Reshaping an antibody interface on FimD

The surface this antibody covers is mostly loops, bordered by strands and short stretches of helix, with aromatic side chains lying among charged and polar ones. It belongs to FimD, an outer membrane usher protein from Enterobacterales.

FimD sequence: MLAHADGVTLSQPMNDTVVLIKAPGADNVRVENQTGVQTDWRGYAVLPYATEYRENRVALDTNSLADNVDLDDAVASVVPTHGAIVRAEFKAHVGLKLLMSLIYNGKPVPFGALVTSDDSQGSSIVADNGQVYLSGMPLAGKVRAKWGEGPNASCEASYSLPPENQNQTLSQLSTECR

Starting antibody Fv: VH: QVQLQESGPGLVKPSETLSLTCTVSGFSIKFANWHWVRQAPGKGLEWLGVIGRGGRTEYNTPFTSRLTISVDTSKNQFSLKLSSVTAADTAVYYCARSEGDVITHWGQGTLVTVSS VL: EIVLTQSPDFQSVTPKEKVTITCRASQSVLKELHWYQQKPDQSPKLLIKHAKELESGIPSRFSGSGSGTDFTLTINSLEAEDAATYYCQQTLSAQLTFGQGTKLEIK

This is the structural model for those sequences.
């Protein structure tokens, strides 16, 4: 039986081990070394044959990712038991890619500051000149930078970008971090 | 804060095409999957279809010959066209958003009545 | 097509009671089963995703359990505001389906 465009169909006897790839946000992404297998609109794909009781390497082809998608890891390893449906899960961040210059009290936020956002699950580190790269970002949001303890070693920045930025590979901006 | 708002005619004549638009604010339409779901008066929820980030559609099987879902990225909108309507298509129509497969945001819904 | 059958269709309940709603799938949906609440004249609201995961902002009196074909939504101590219709939904198939709904009313 072939997997079809609407995902997994469990209508036949499952005598073989099957891997369900689950990568929400990473739709229409090719599976490495699996000719003709790619994720659907949900980010799901089926590998109808896997080797039980051994490590099975499952990798998404990062060259097939859309510009607005980043993966935490493009590779997952699963060790299924006989006749099992096992899940290979991938975490994708979907949204804008931002290169922000953060300015605190007229100066760049220090090198090495940890930047977080409520709108993204990841964190990023400030580089030279207060620059930080963030992915999976909305058109408007907030980020927090922290480089020490106390009120003078952290700050918050807000940004808002026009809808046209959703069509750009990278959005660059400079913003006050207070 | 993602907001979805349905718009379109509340009354459609039988055999004509029902046409609705969903305006999305607070979020780029290119970064999610967009659904239409309907609910006939006093009845349950019925999934109609989805348009994904890459423009690929999936329609609920009974609707494949009558349903078109499309997106206009320049307006941050997506739309529904349902052709050859009958009284059975009278329902509240919801637009909705999912990041992956789970619908997390819903519009307020708009009632469309199919009547002569 | 994956058919979801909820039970009961309707239940009249007393505040503070424990309420259990079931959803049975015509074939295994693994853990790809989600629960929505729809209050009168409102849009549906996500309660539980992936069988057991409580959505942010949803009261802890709601819980979900099950996998495969049999799933349960539990409200441990019913409040008056929980009078609503509850739907299960599966996403294992790219053809999404909802259960027929379970309406809860307050006695």
């Amino acid at each position: 039986m072939l997997a079809h465009a609407d995902g997994v169909t469990l209508s036949q006897p499952m005598n073989d081990t099957v891997v369900l790839i689950k990568a929400p946000g990473a739709d229409n992404v090719r599976v490495e070394n699996q000719t003709g297998v790619q994720t659907d609109w949900r980010g799901y794909a089926v590998l109808p044959y896997a080797t039980e009781y051994r490590e099975n390497r499952v990798a998404l082809d990062t060259n097939s990712l859309a510009d607005n998608v980043d993966l935490d890891d493009a590779v997952a390893s699963v060790v299924p038991t006989h006749g099992a449906i096992v899940r290979a899960e991938f975490k994708a961040h979907v949204g804008l890619k931002l290169l922000m210059s953060l300015i605190y009290n007229g100066k760049p936020v220090p090198f090495g500051a940890l930047v977080t956002s409520d709108d993204s699950q990841g964190s990023s580190i400030v580089a030279d000149n207060g620059q930080v790269y963030l992915s999976g970002m909305p058109l408007a949001g907030k980020v927090r930078a922290k480089w020490g303890e106390g009120p003078n070693a952290s700050c918050e920045a807000s940004y808002s970008l026009p809808p046209e930025n959703q069509n750009q590979t990278l959005s660059q901006l400079s913003t006050e971090c207070r | 804060q993602v907001q979805l708002q349905e718009s379109g005619p509340g009354l459609v004549k039988p055999s004509e095409t029902l046409s609705l638009t969903c305006t999305v604010s607070g979020f780029s339409i290119k970064f999610a999957n967009w659904h239409w779901v309907r609910q006939a008066p006093g009845k349950g929820l019925e999934w109609l279809g989805v348009i994904g980030r890459g423009g690929r559609t999936e329609y609920n099987t009974p609707f494949t010959s009558r349903l078109t879902i499309s997106v206009d990225t320049s307006k941050n909108q997506f739309s529904l066209k349902l052709s050859s309507v009958t009284a059975a298509d009278t329902a509240v129509y919801y637009c909705a958003r999912s990041e992956g497969d789970v619908i997390t945001h819903w519009g307020q819904g708009t009632l469309v009545t199919v009547s002569s | 097509e994956i058919v979801l059958t909820q039970s009961p269709d309707f239940q009249s309940v007393t505040p503070k009671e424990k309420v259990t709603i079931t959803c049975r799938a015509s074939q295994s949906v693994l853990k790809e089963l989600h629960w929505y609440q729809q209050k009168p004249d409102q849009s549906p609201k996500l309660l539980i995703k992936h069988a057991k995961e409580l959505e942010s902002g949803i009261p802890s009196r709601f819980s979900g359990s099950g996998s495969g074909t049999d799933f349960t939504l539990t409200i441990n101590s019913l409040e008056a505001e929980d009078a609503a219709t509850y739907y299960c939904q599966q996403t294992l198939s790219a053809q999404l389906t909802f259960g027929q709904g379970t309406k809860l009313e307050i006695k």

All structures and binding effects here are computed, and none has been checked by experiment. Numbering is sequential along each chain shown. Antibody residues are marked heavy or light, and unmarked residues belong to FimD.

Round 1 swaps heavy glycine 54 to serine in CDR-H2, where the glycine has no lasting contact with FimD. The result is a predicted gain, and this design becomes the current lead. The serine only grazes Asp27 and Asn28, but heavy Lys30 adds a backbone hydrogen bond to Asn68 and heavy Arg53 reaches Val94. The benefit may come from how the loops settle.

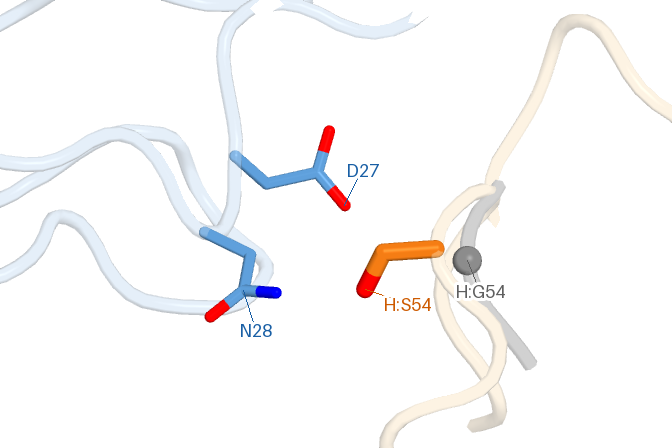
Heavy glycine 54 (gray) to serine (orange), with FimD Asp27 and Asn28 in blue. In every panel, a dashed line is a polar contact in that particular model; the text goes by what most predictions agree on, which may be fewer bonds.

Round 2 changes heavy arginine 53 to isoleucine and heavy glutamate 58 to tyrosine, both in CDR-H2. The arginine forms a salt bridge with Asp27, hydrogen bonds to the Gly25 backbone and touches Val94, while the glutamate rests against Trp41. The pair is predicted to bind better, and both swaps are kept. The isoleucine lies against Gly25 and Val94, and its backbone and heavy Ser54 now hydrogen bond to Asp27. The tyrosine covers Asp40 and Trp41. Broader packing and new hydrogen bonds plausibly outweigh the lost salt bridge, though neither swap can be credited alone.

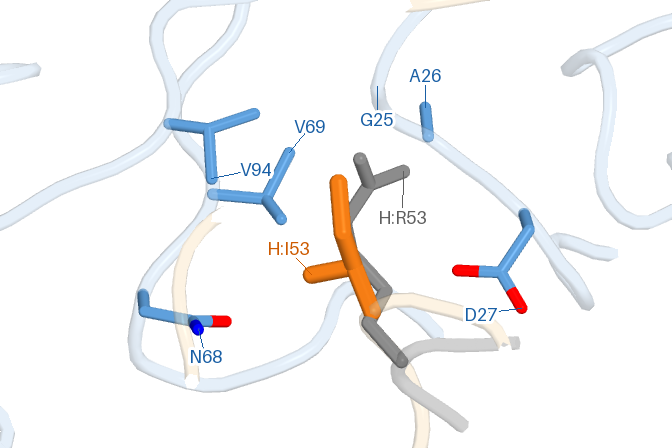
Heavy arginine 53 to isoleucine, near FimD Gly25, Asp27 and Val94.

Round 3 swaps light lysine 31 to aspartate in CDR-L1, where the lysine brushes the similarly charged Arg87. The change is predicted to be neutral and is not kept. A salt bridge to Arg87 does form, but it may only repay the cost of taking both charges partly out of water.

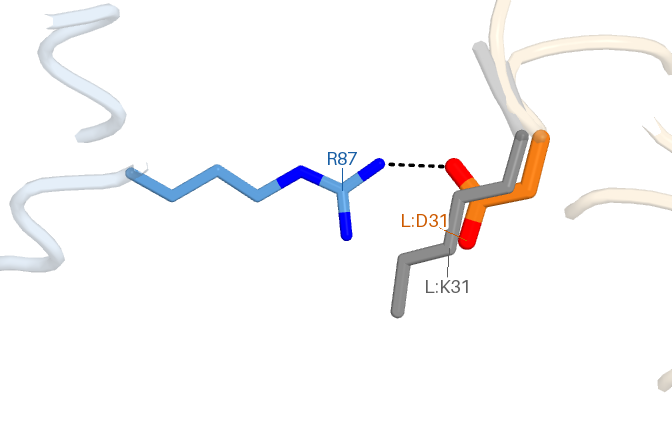
Light lysine 31 to aspartate, beside FimD Arg87.

Round 4 combines heavy phenylalanine 31 to methionine in CDR-H1 with light serine 93 to arginine in CDR-L3. The ring nestles among Asn68, Val94, Gly95, Leu96 and Gln166, and the serine skims Val8 and Arg42. A large predicted loss leaves the current lead unchanged. Methionine retains only Gly95 and Leu96, while the arginine makes a backbone hydrogen bond to Arg42. A flexible chain probably fills the ring's space poorly, although either swap could be responsible.

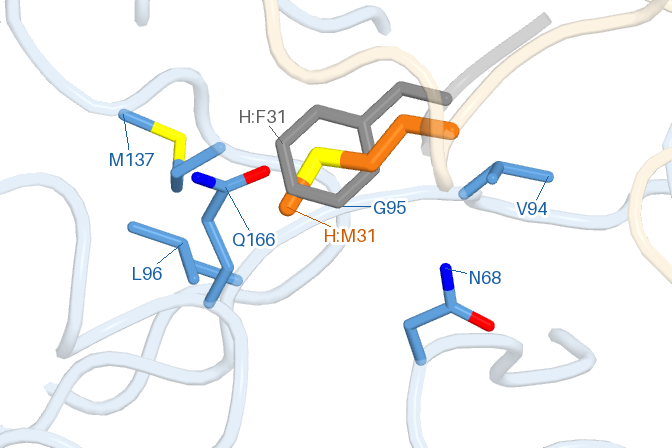
Heavy phenylalanine 31 to methionine, among FimD Asn68, Val94, Gly95, Leu96 and Gln166.

Round 5 changes heavy serine 54 to asparagine and heavy tyrosine 58 to threonine. The serine hydrogen bonds to Asp27, and the tyrosine spans Asp40 and Trp41. This is a much poorer predicted binder and is dropped. The asparagine merely brushes Ala66, heavy positions 53 and 54 lose their bonds to Asp27, and the threonine reaches only Trp41. Both the lost bonds and the reduced packing likely matter.

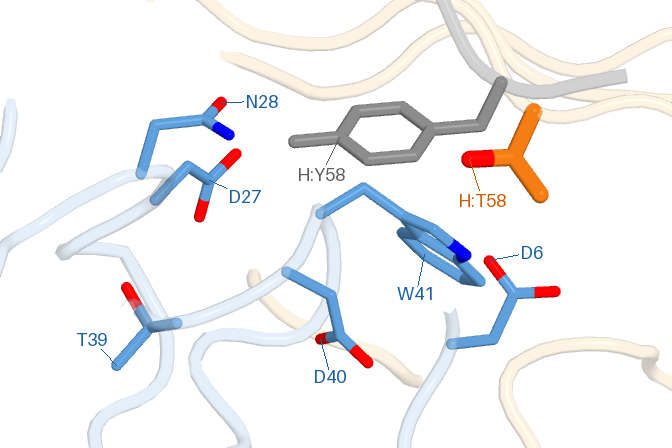
Heavy tyrosine 58 to threonine, near FimD Asp27, Asp40 and Trp41.

Round 6 swaps light serine 93, in faint contact with Val8 and Arg42, to threonine. Predicted binding is about the same, so serine stays. Threonine just grazes Arg42, and its extra methyl group apparently finds little to do.

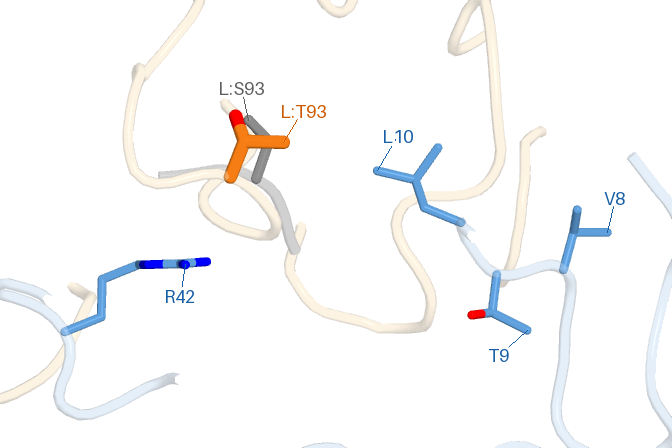
Light serine 93 to threonine, near FimD Val8 and Arg42.

Round 7 swaps light glutamate 32 to phenylalanine in CDR-L1. The glutamate makes a salt bridge with Lys22 and a hydrogen bond to Tyr44. The swap is predicted to be strongly deleterious and is discarded. The ring settles against Leu20, the antibody shifts, and distant CDR-H1 contacts with Asn68 and Gln166 are lost, despite new contacts elsewhere. The acid may help position the whole Fv.

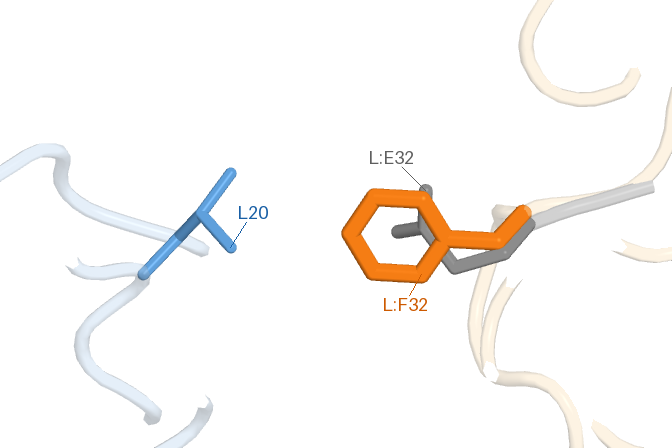
Light glutamate 32 to phenylalanine near FimD Leu20, with the old antibody laid onto the new pose.

Round 8 swaps heavy lysine 30 to glutamate in CDR-H1. The lysine lies along Gln166, hydrogen bonds to Asn167 and has a backbone bond to Asn68. The variant is predicted to bind far worse, and lysine stays. Only the backbone bond survives at this position, and heavy Tyr58 also leaves Asp40. Glutamate presumably lacks the reach and hydrogen bond donor that this site needs.

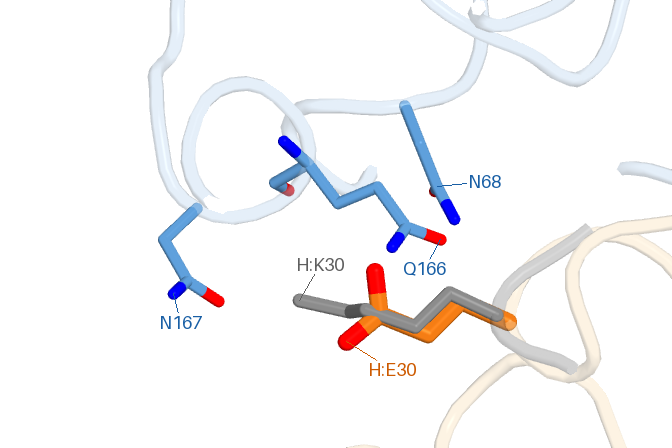
Heavy lysine 30 to glutamate, near FimD Asn68, Gln166 and Asn167.

Round 9 returns heavy isoleucine 53 to arginine and changes light alanine 94 to serine in CDR-L3. The isoleucine touches Gly25 and Val94 and the alanine touches Asp6, with backbone bonds to Asp27 and Trp41 respectively. The outcome is a predicted loss, so neither is kept. Arginine regains its salt bridge, but heavy Ser54 loses its bonds to Asp27, and light Ser94 makes only glancing contacts. The arginine may compete with its neighbor for Asp27, though the light swap could also contribute.

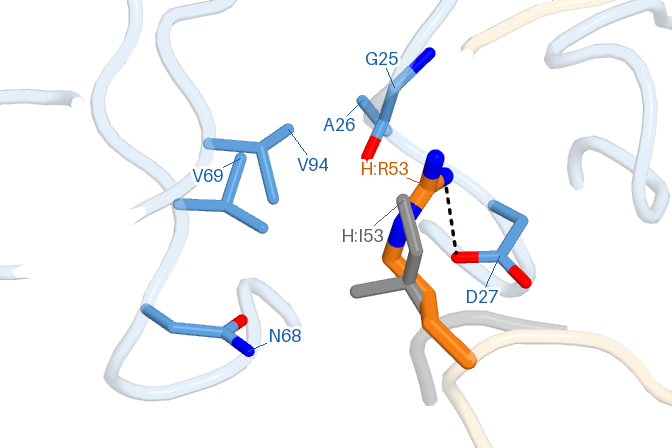
Heavy isoleucine 53 to arginine, near FimD Gly25, Asp27 and Val94.

Round 10 pairs heavy tyrosine 59 to valine in CDR-H2 with light glutamate 32 to aspartate. The tyrosine has no regular partner on FimD, while the glutamate holds Lys22 and Tyr44. Predicted binding hardly changes, and the current lead stands. Valine likewise finds no partner, and aspartate keeps the salt bridge without the Tyr44 bond. This suggests that charge is the more important feature at light 32.

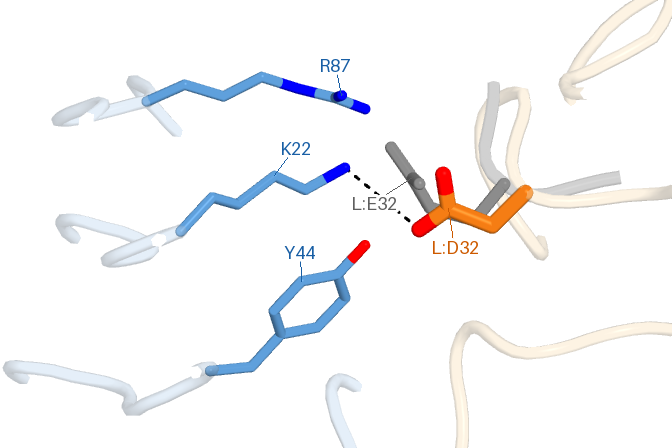
Light glutamate 32 to aspartate, with FimD Lys22, Tyr44 and Arg87.

Round 11 swaps light glutamate 32, the partner of Lys22 and Tyr44, to valine. The predicted loss is large, and glutamate stays. Valine leans on Tyr44, but the antibody moves and heavy-chain hydrogen bonds to Asn68, Trp41 and Asp27 break. As with phenylalanine, nonpolar contact seems unable to replace the charge pair.

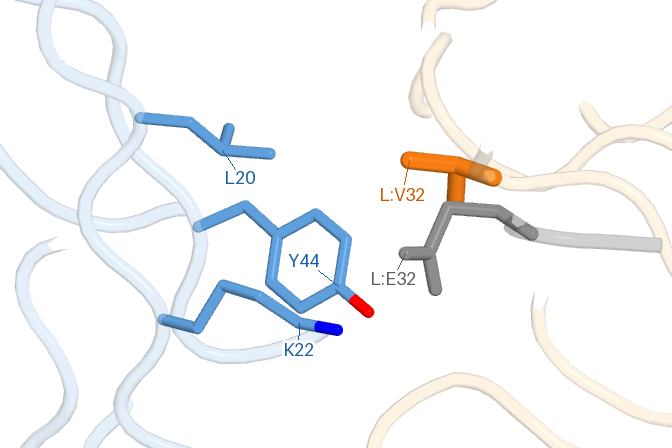
Light glutamate 32 to valine, near FimD Leu20, Lys22 and Tyr44.

Round 12 changes heavy valine 50 to tryptophan in CDR-H2 and light leucine 96 to threonine in CDR-L3. Both original residues press against Trp41. The design is predicted to bind much worse and is set aside. Its placement on FimD is too uncertain for contacts to be read, so crowding of Trp41 by the new ring is only a guess.

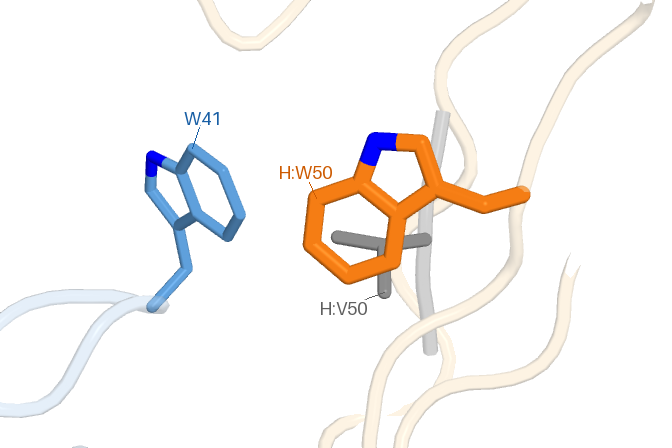
Heavy valine 50 to tryptophan, with FimD Trp41.

Round 13 swaps light leucine 96, which rests against Trp41, to proline. This is predicted to be beneficial, and proline joins the current lead. It keeps the Trp41 contact, while light Ser93 gains a backbone hydrogen bond to Arg42. Proline restricts the backbone and may hold CDR-L3 in a shape that suits this FimD loop.

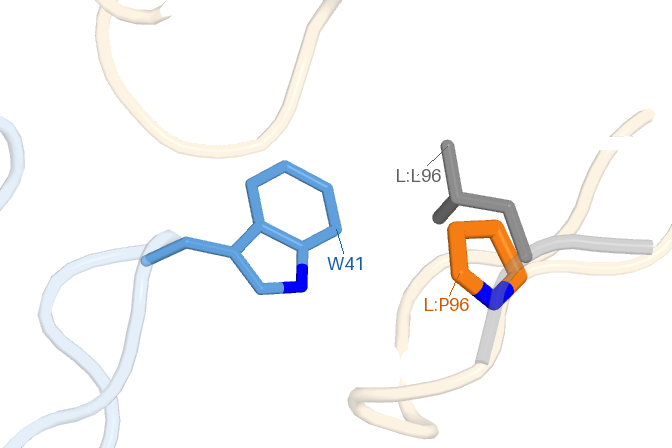
Light leucine 96 to proline, beside FimD Trp41.

Round 14 changes heavy arginine 56 to histidine in CDR-H2 and light serine 28 to leucine in CDR-L1. The arginine touches and hydrogen bonds to Asn28, and the serine has no consistent contact. The pair is predicted to be neutral and is not carried forward. Histidine touches Asn28 without the bond, and leucine reaches Leu10. Light Ala94 gains a backbone bond with Asp6 as heavy Asp101 loses its bond to Tyr44, so gains and losses may cancel.

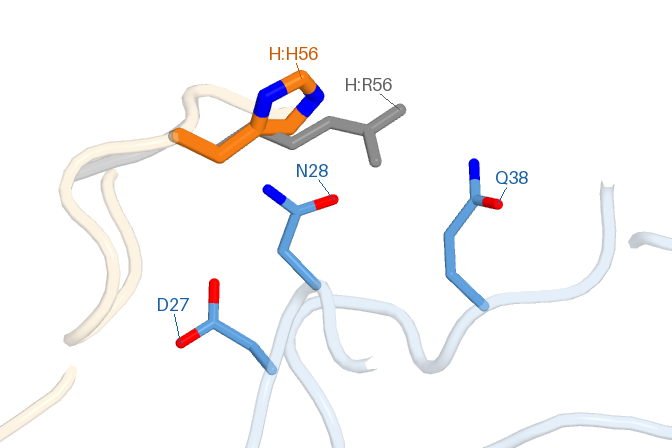
Heavy arginine 56 to histidine, near FimD Asp27, Asn28 and Gln38.

Round 15 changes heavy glycine 100 to isoleucine and heavy aspartate 101 to methionine in CDR-H3. The glycine skims Pro24, Gly25, Trp41 and Arg42, and the aspartate lies against Arg42 and hydrogen bonds to Tyr44. A far poorer predicted binder results, and both swaps are dropped. Isoleucine meets Pro24 and methionine covers Trp41, Arg42 and Tyr44, but light Glu32 loses its bonds to Lys22 and Tyr44. The added bulk probably disrupts this polar network.

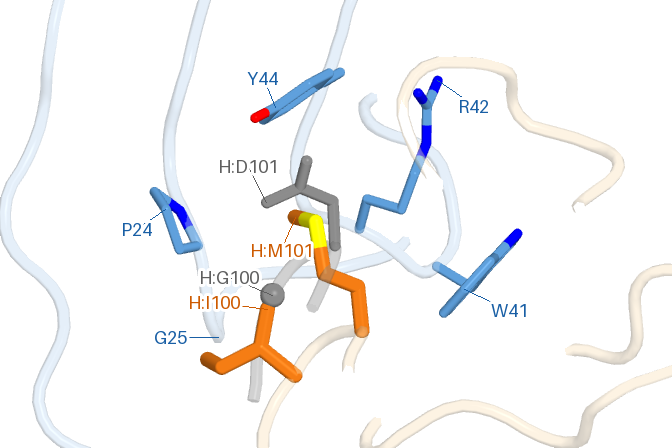
Heavy glycine 100 to isoleucine and heavy aspartate 101 to methionine, near FimD Pro24, Trp41, Arg42 and Tyr44.

Round 16 swaps heavy phenylalanine 31 to glycine, at the site lined by Asn68, Val94, Gly95, Leu96 and Gln166. The variant is predicted to bind worse and is not kept. Only a faint contact with Val94 remains, which points to lost packing. Since removing this side chain costs less than the paired swaps of round 4, light Arg93 may have shared in that loss.

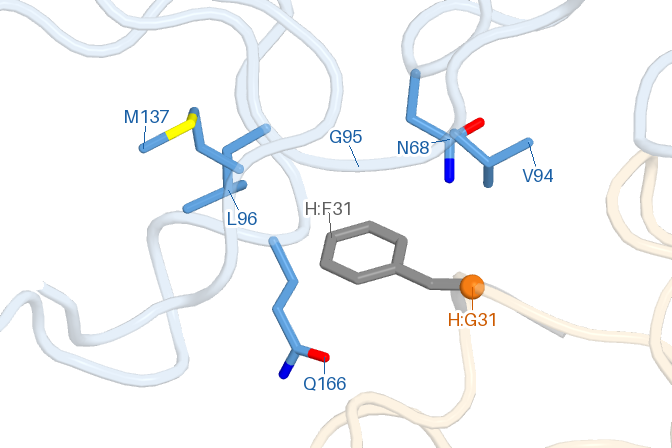
Heavy phenylalanine 31 to glycine, among FimD Asn68, Val94, Leu96 and Gln166.

The best design overall comes from round 13 and carries heavy Ile53, heavy Ser54, heavy Tyr58 and light Pro96. It is predicted to bind far better than the start, with a confidently modeled interface.

Final antibody Fv: VH: QVQLQESGPGLVKPSETLSLTCTVSGFSIKFANWHWVRQAPGKGLEWLGVIGISGRTYYNTPFTSRLTISVDTSKNQFSLKLSSVTAADTAVYYCARSEGDVITHWGQGTLVTVSS VL: EIVLTQSPDFQSVTPKEKVTITCRASQSVLKELHWYQQKPDQSPKLLIKHAKELESGIPSRFSGSGSGTDFTLTINSLEAEDAATYYCQQTLSAQPTFGQGTKLEIK

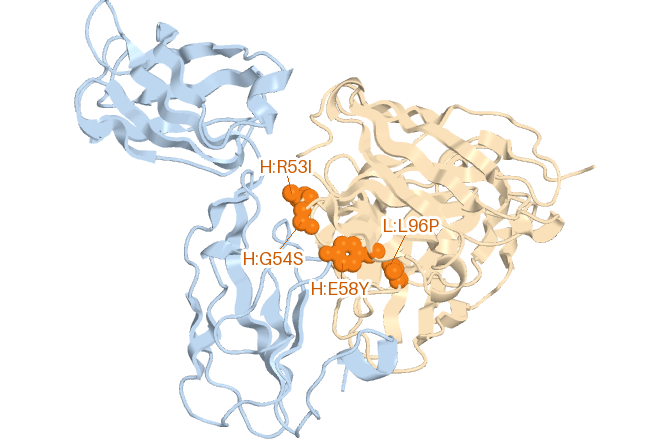
The final complex, with FimD pale blue, the antibody pale orange and side chains that differ from the start as orange spheres.

The predictions favor a snug enclosure for Trp41, with compact nonpolar residues at heavy 50 and light 96, where proline does best of those tried. In CDR-H2 they favor heavy Ile53, heavy Ser54 and heavy Tyr58 as a set, offering hydrogen bonds to Asp27 and packing on either side. They also favor an acid at light 32 facing Lys22, lysine at heavy 30 reaching Gln166 and Asn167, and an aromatic ring at heavy 31 against Val94 through Leu96.

They argue against nonpolar residues at light 32, charge reversal at heavy 30, enlarging heavy 100 and 101 together, and pairing a bulky heavy 50 with a polar light 96. An added salt bridge to Arg87 brings no predicted advantage, and a new contact is best weighed against whatever it displaces.